# Editing a nanobody against a Chitinophagaceae CHRD domain-containing protein

The surface this nanobody covered was a patch of strands and adjoining loops, with hydrophobic side chains set among aspartates and lysines. It belongs to a CHRD domain-containing protein from a Chitinophagaceae bacterium. All structures and binding outcomes here were computed, and none was measured.

Target sequence: MSSRLFTPFNIFKSGVIRVLAFASISLSMATGCSKDDQLTLRNEEFPITAVAGSGVSGTVFIAENLDSTFTITVKLNSTVKDTVHIMNIYNSGQSGNADISVKLVDIIGTGSAAIGETKNITQIIQNTGNYESVNYDEVLRNSKTLKVFYSKNQPDSLIAMATVGR

Starting nanobody: QVQLQESGGGLVQAGGSLRLSCAASGSISSFYYTGWYRQAPGKQRELVAVITEDQIYIADSVKGRFTISRDNAKNTVYLQMDSLRPEDTAVYYCNATYVGGIYPDYWGQGTQVTVSS

Numbering runs sequentially along each chain, without an antibody scheme. In the starting model, the binder's L47, V50 and Y57 lay across target D82, T83, V84, I108 and T110. Nearby, binder N95, T97, D105 and W107 gathered around target K152. Each candidate was made from the incumbent, the best design up to that point, and compared with it.

## 1. Y33H

The Y33H variant was predicted to outperform the starting nanobody. In CDR1, the tyrosine had only grazed target D106, whereas the histidine packed against both D106 and I108. A smaller ring with polar nitrogens plausibly fitted better between an acid and a hydrophobic side chain. Y33H was carried forward.

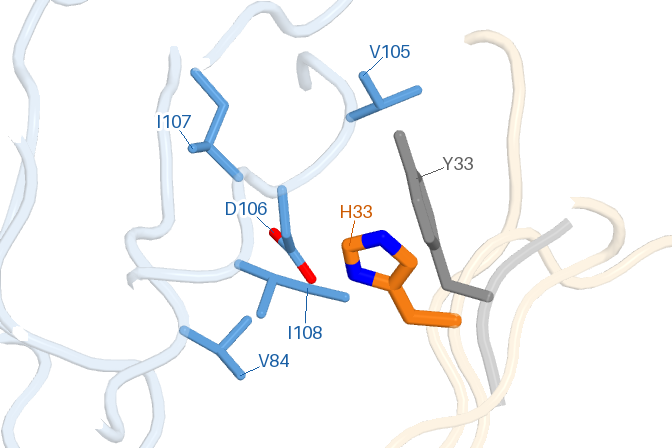
Y33H beside target V84, D106 and I108, with the old side chain in gray, the new one in orange and target residues in blue. Only one of the repeated predictions is pictured each time, with dashes for its possible hydrogen bonds; the description keeps to bonds found in a majority of the models.

## 2. Y32D

For Y32D, the computed verdict was an improved binder. This CDR1 tyrosine had packed on target V105, which the aspartate scarcely reached, and binder G101 also lost its backbone hydrogen bond to target K103. The contacts do not explain the gain. The incumbent became Y32D+Y33H.

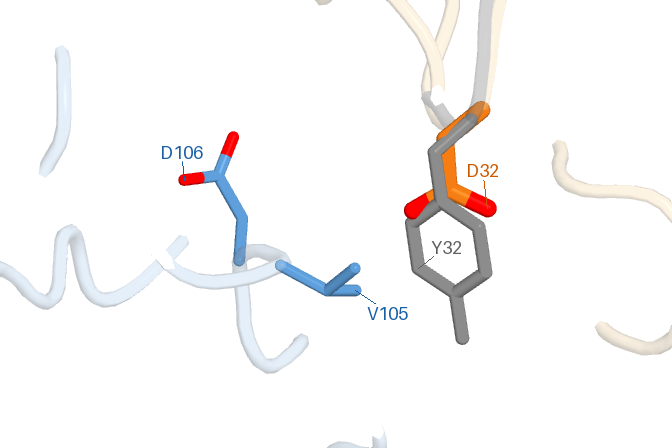
Y32D with target V105 and D106.

## 3. T97Y

T97Y was called much weaker than the incumbent in the prediction. The CDR3 threonine had hydrogen-bonded to target D106 and K152. Tyrosine packed on V105 and D106 and bonded to the D106 backbone, but gave up the lysine. Binder H33 lost its packing on D106 and its bond to that backbone, and binder N95 lost its bond to K152. The large ring seems to have made its own contacts at its neighbors' expense.

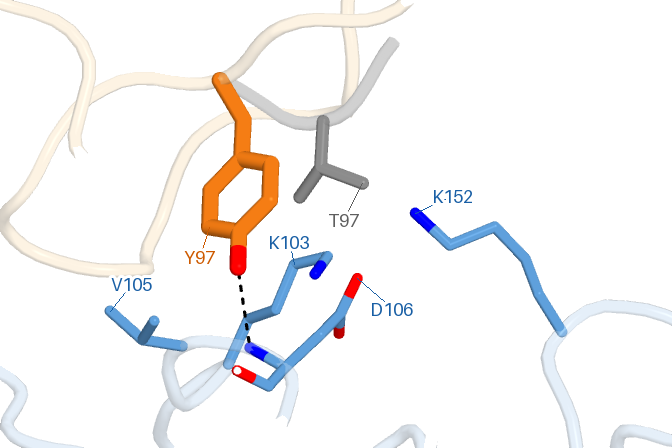
T97Y among target K103, V105, D106 and K152.

## 4. Y57N

With Y57N, predicted affinity fell. The CDR2 tyrosine had hydrogen-bonded to both the side chain and backbone of target D82 while packing on D82, I108 and T110. Asparagine kept only the I108 contact. It was probably too short to span this patch, although it is a capable hydrogen-bond donor.

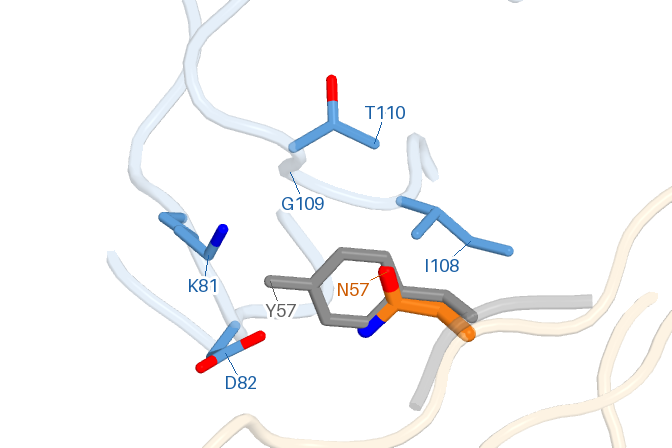
Y57N near target D82, I108 and T110.

## 5. D32K+Y57W

D32K+Y57W came out as probably far looser than the incumbent. No reliable complex emerged, so there were no new contacts to inspect. One edit reversed a charge beside target V105, and the other put a bulkier ring where tyrosine had bonded to target D82. Either could have been responsible.

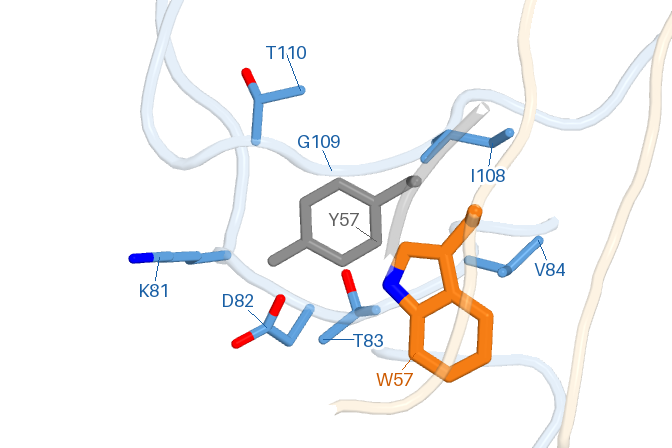
Y57W with target D82, V84, I108 and T110.

## 6. T52D

The T52D variant was predicted to underperform the incumbent by a wide margin. The CDR2 threonine had brushed target I108, while the aspartate brushed target K13 without forming a salt bridge. Binder D32 gained a bond to the backbone of target D106, but H33 lost its own, and binder Q55 came off I108. A charge beside this hydrophobic spot may have unsettled both loops.

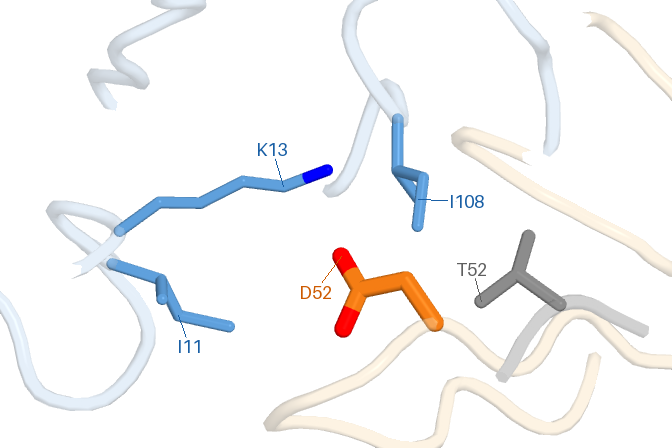
T52D with target I11, K13 and I108.

## 7. D32V

The modelled verdict on D32V was an impaired binder. Valine restored the packing on target V105 that aspartate had largely abandoned. Both tyrosine and valine had now made that contact and fared worse than aspartate, which suggests that a small polar or acidic residue mattered more here than hydrophobic packing.

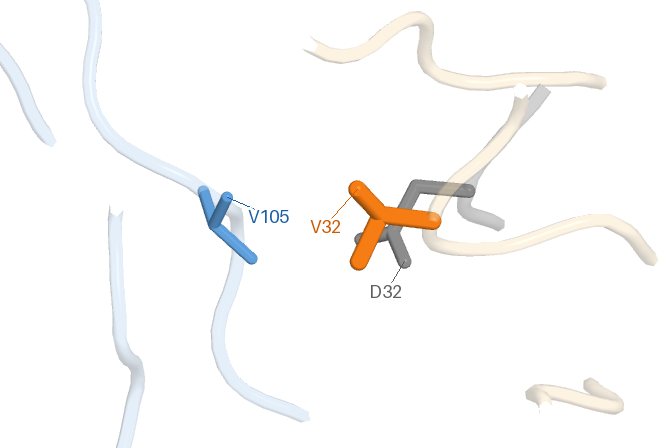
D32V next to target V105.

## 8. T97I+G101T

For T97I+G101T, the prediction was binding much weaker than the incumbent's. Isoleucine has no hydroxyl, so it dropped the bonds to target D106 and K152 and barely met D106. Position 101, also in CDR3, only skimmed target K103 before and after. In the framework, Y37 and R45 lost packing on target N153, and Q44 lost its bond to target Q154. The missing hydroxyl is the natural suspect, though the two edits were not separated.

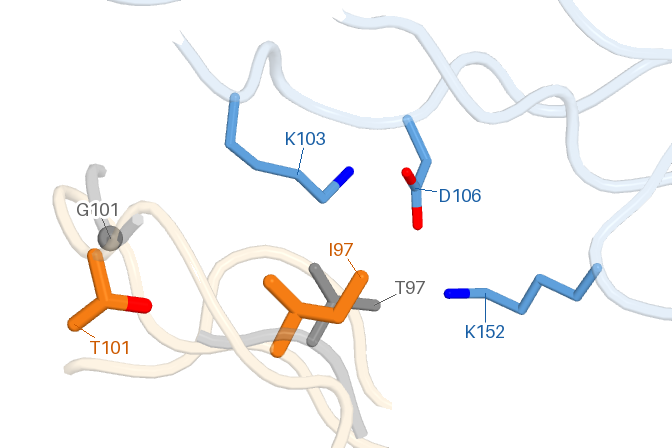
T97I+G101T with target K103, D106 and K152.

## 9. I102L

With I102L, predicted affinity stayed about where it was. Both isomers packed from CDR3 onto target I125 and Y131. Leucine added a backbone hydrogen bond to Y131, and binder V99 picked up target V105, with no clear benefit. The branching of this side chain apparently mattered little, and the incumbent kept isoleucine.

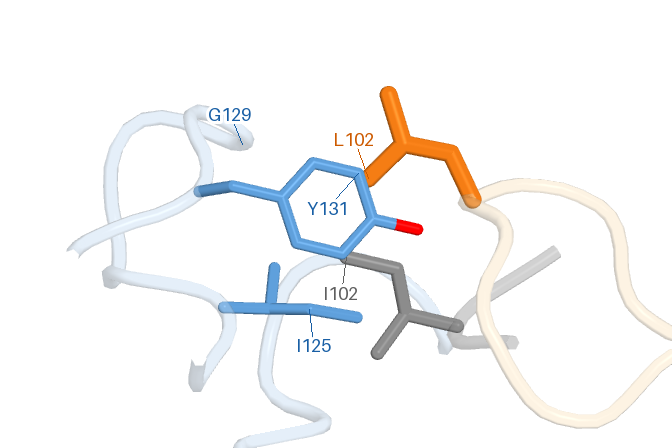
I102L near target I125 and Y131, with the old binder laid onto the new pose.

## 10. H33W+Y57N

H33W+Y57N looked, by prediction, far looser than the incumbent. The complex could not be modelled with confidence. Y57N had already been unfavorable alone, and tryptophan may have crowded the space that histidine occupied against target D106 and I108. Its own share of the loss remained unknown.

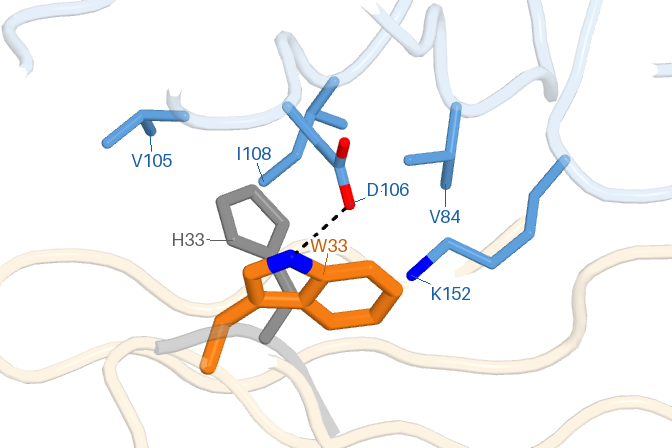
H33W among target V84, D106, I108 and K152.

## 11. N95P

The N95P variant was predicted to fall far short of the incumbent. Asparagine, at the base of CDR3, had both packed on and hydrogen-bonded to target K152, and the proline variant gave no dependable pose. Proline lacks a polar side chain and a backbone NH, so it could have cost that bond and distorted the strand leading into the loop.

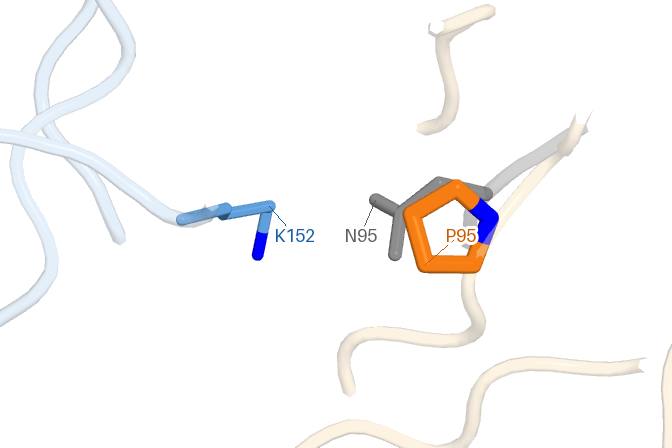
N95P beside target K152.

## 12. V50G+I102F

The computed verdict on V50G+I102F was a severely impaired binder. Again the docking was too uncertain to read. Glycine removed the CDR2 side chain that had packed on target I108, while phenylalanine enlarged the one against target I125 and Y131. This candidate alone could not distinguish a cavity from a clash.

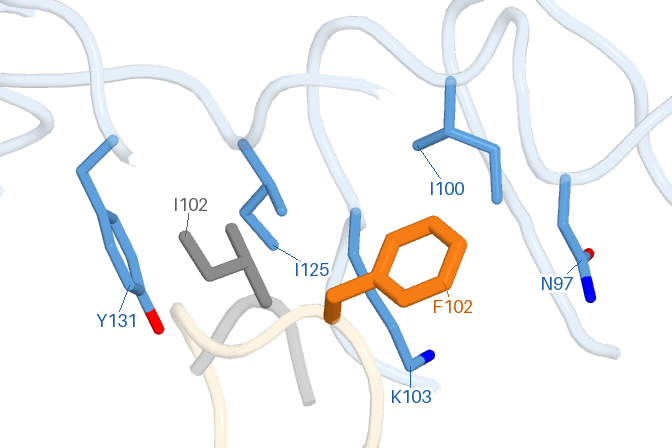
I102F with target I100, K103, I125 and Y131.

## 13. I102F

Alone, I102F was called essentially unchanged in predicted binding. The ring retained target I125 and Y131 and extended to Q123 and I124, but the wider footprint brought no advantage, and it was not kept. That tolerance points to V50G as the likely trouble in the previous candidate, presumably through lost packing on target I108.

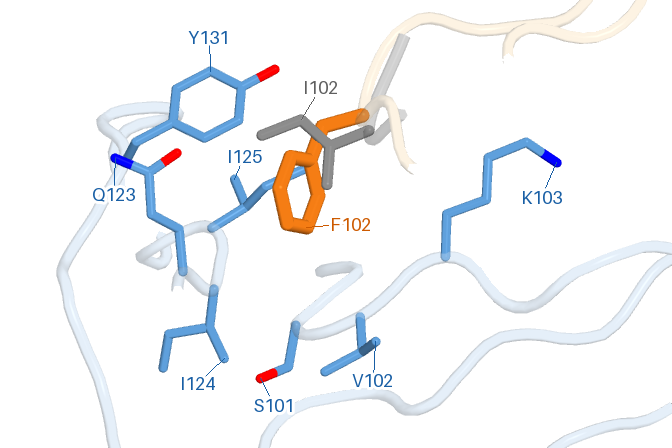
I102F against target Q123, I124, I125 and Y131.

## 14. Y57H+G101V

With Y57H+G101V, predicted affinity rose. Histidine gave up tyrosine's packing on target D82 and the bond to its backbone, but still bonded to the carboxylate and packed on target I108 and T110. Binder A59 now packed on D82, and binder D60 gained a backbone hydrogen bond to it. Glycine 101 had grazed target K103, and the valine made no consistent target contact.

Histidine may have offered the reach that asparagine lacked while letting the following segment settle closer. Valine could equally have helped by shaping CDR3, so neither edit can take the credit. Both entered the incumbent.

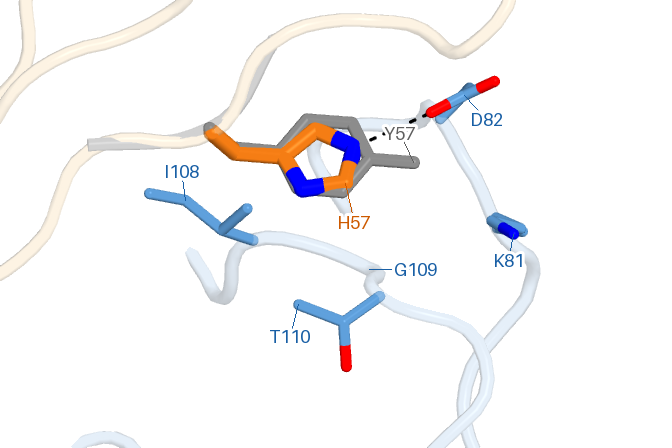
Y57H near target D82, I108 and T110.

## 15. I58D+N95T

I58D+N95T emerged as probably much looser than the incumbent. Locally, little changed: CDR2 position 58 still barely reached target D82, and threonine kept the hydrogen bond and packing with target K152. Binder H33, however, swapped its bond from the backbone of target D106 to the side chain and left I108, while binder V50 left target V84. Repulsion between binder D58 and target D82 might have shifted the fit, but N95T could also have contributed.

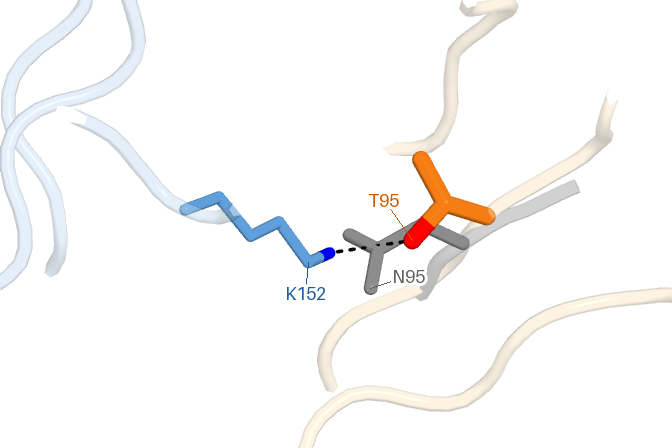
N95T beside target K152.

## What this target wants

The best design was candidate 14, carrying Y32D+Y33H+Y57H+G101V. It was predicted to bind far better than the starting nanobody, with a confidently modelled interface.

Final nanobody: QVQLQESGGGLVQAGGSLRLSCAASGSISSFDHTGWYRQAPGKQRELVAVITEDQIHIADSVKGRFTISRDNAKNTVYLQMDSLRPEDTAVYYCNATYVGVIYPDYWGQGTQVTVSS

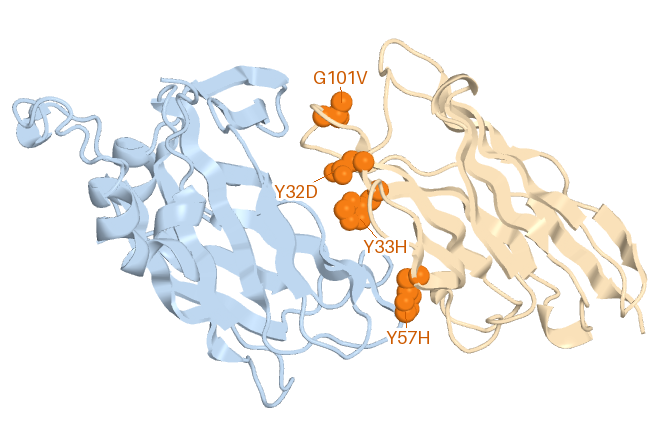
The final complex, with the target in pale blue, the binder in pale orange and the side chains that differ from the start as orange spheres.

The predictions favor snug coverage of the target's V84 and I108, together with hydrogen bonds to the flanking D82 and D106. On the binder, that meant histidine at 33, valine at 50, and a moderately sized ring able to donate a hydrogen bond at 57. Histidine was favored there in company with V101. Aspartate was preferred at 32, despite making little contact.

Around target K152, the models favor keeping the binder's polar N95 and T97. The salt bridge from binder D105 and the packing by W107 and L47 were present in both the first and final models, though never tested by an edit. Position 102 accepted isoleucine, leucine or phenylalanine about equally.

The predictions argue against bulky or nonpolar replacements at 97, proline at 95, asparagine at 57, aspartate at 52 and, by inference, glycine at 50. Tryptophan at 33 or 57 and aspartate at 58 appeared only in unfavorable pairs, so those warnings are less certain. Extra contacts alone were a poor guide to predicted binding.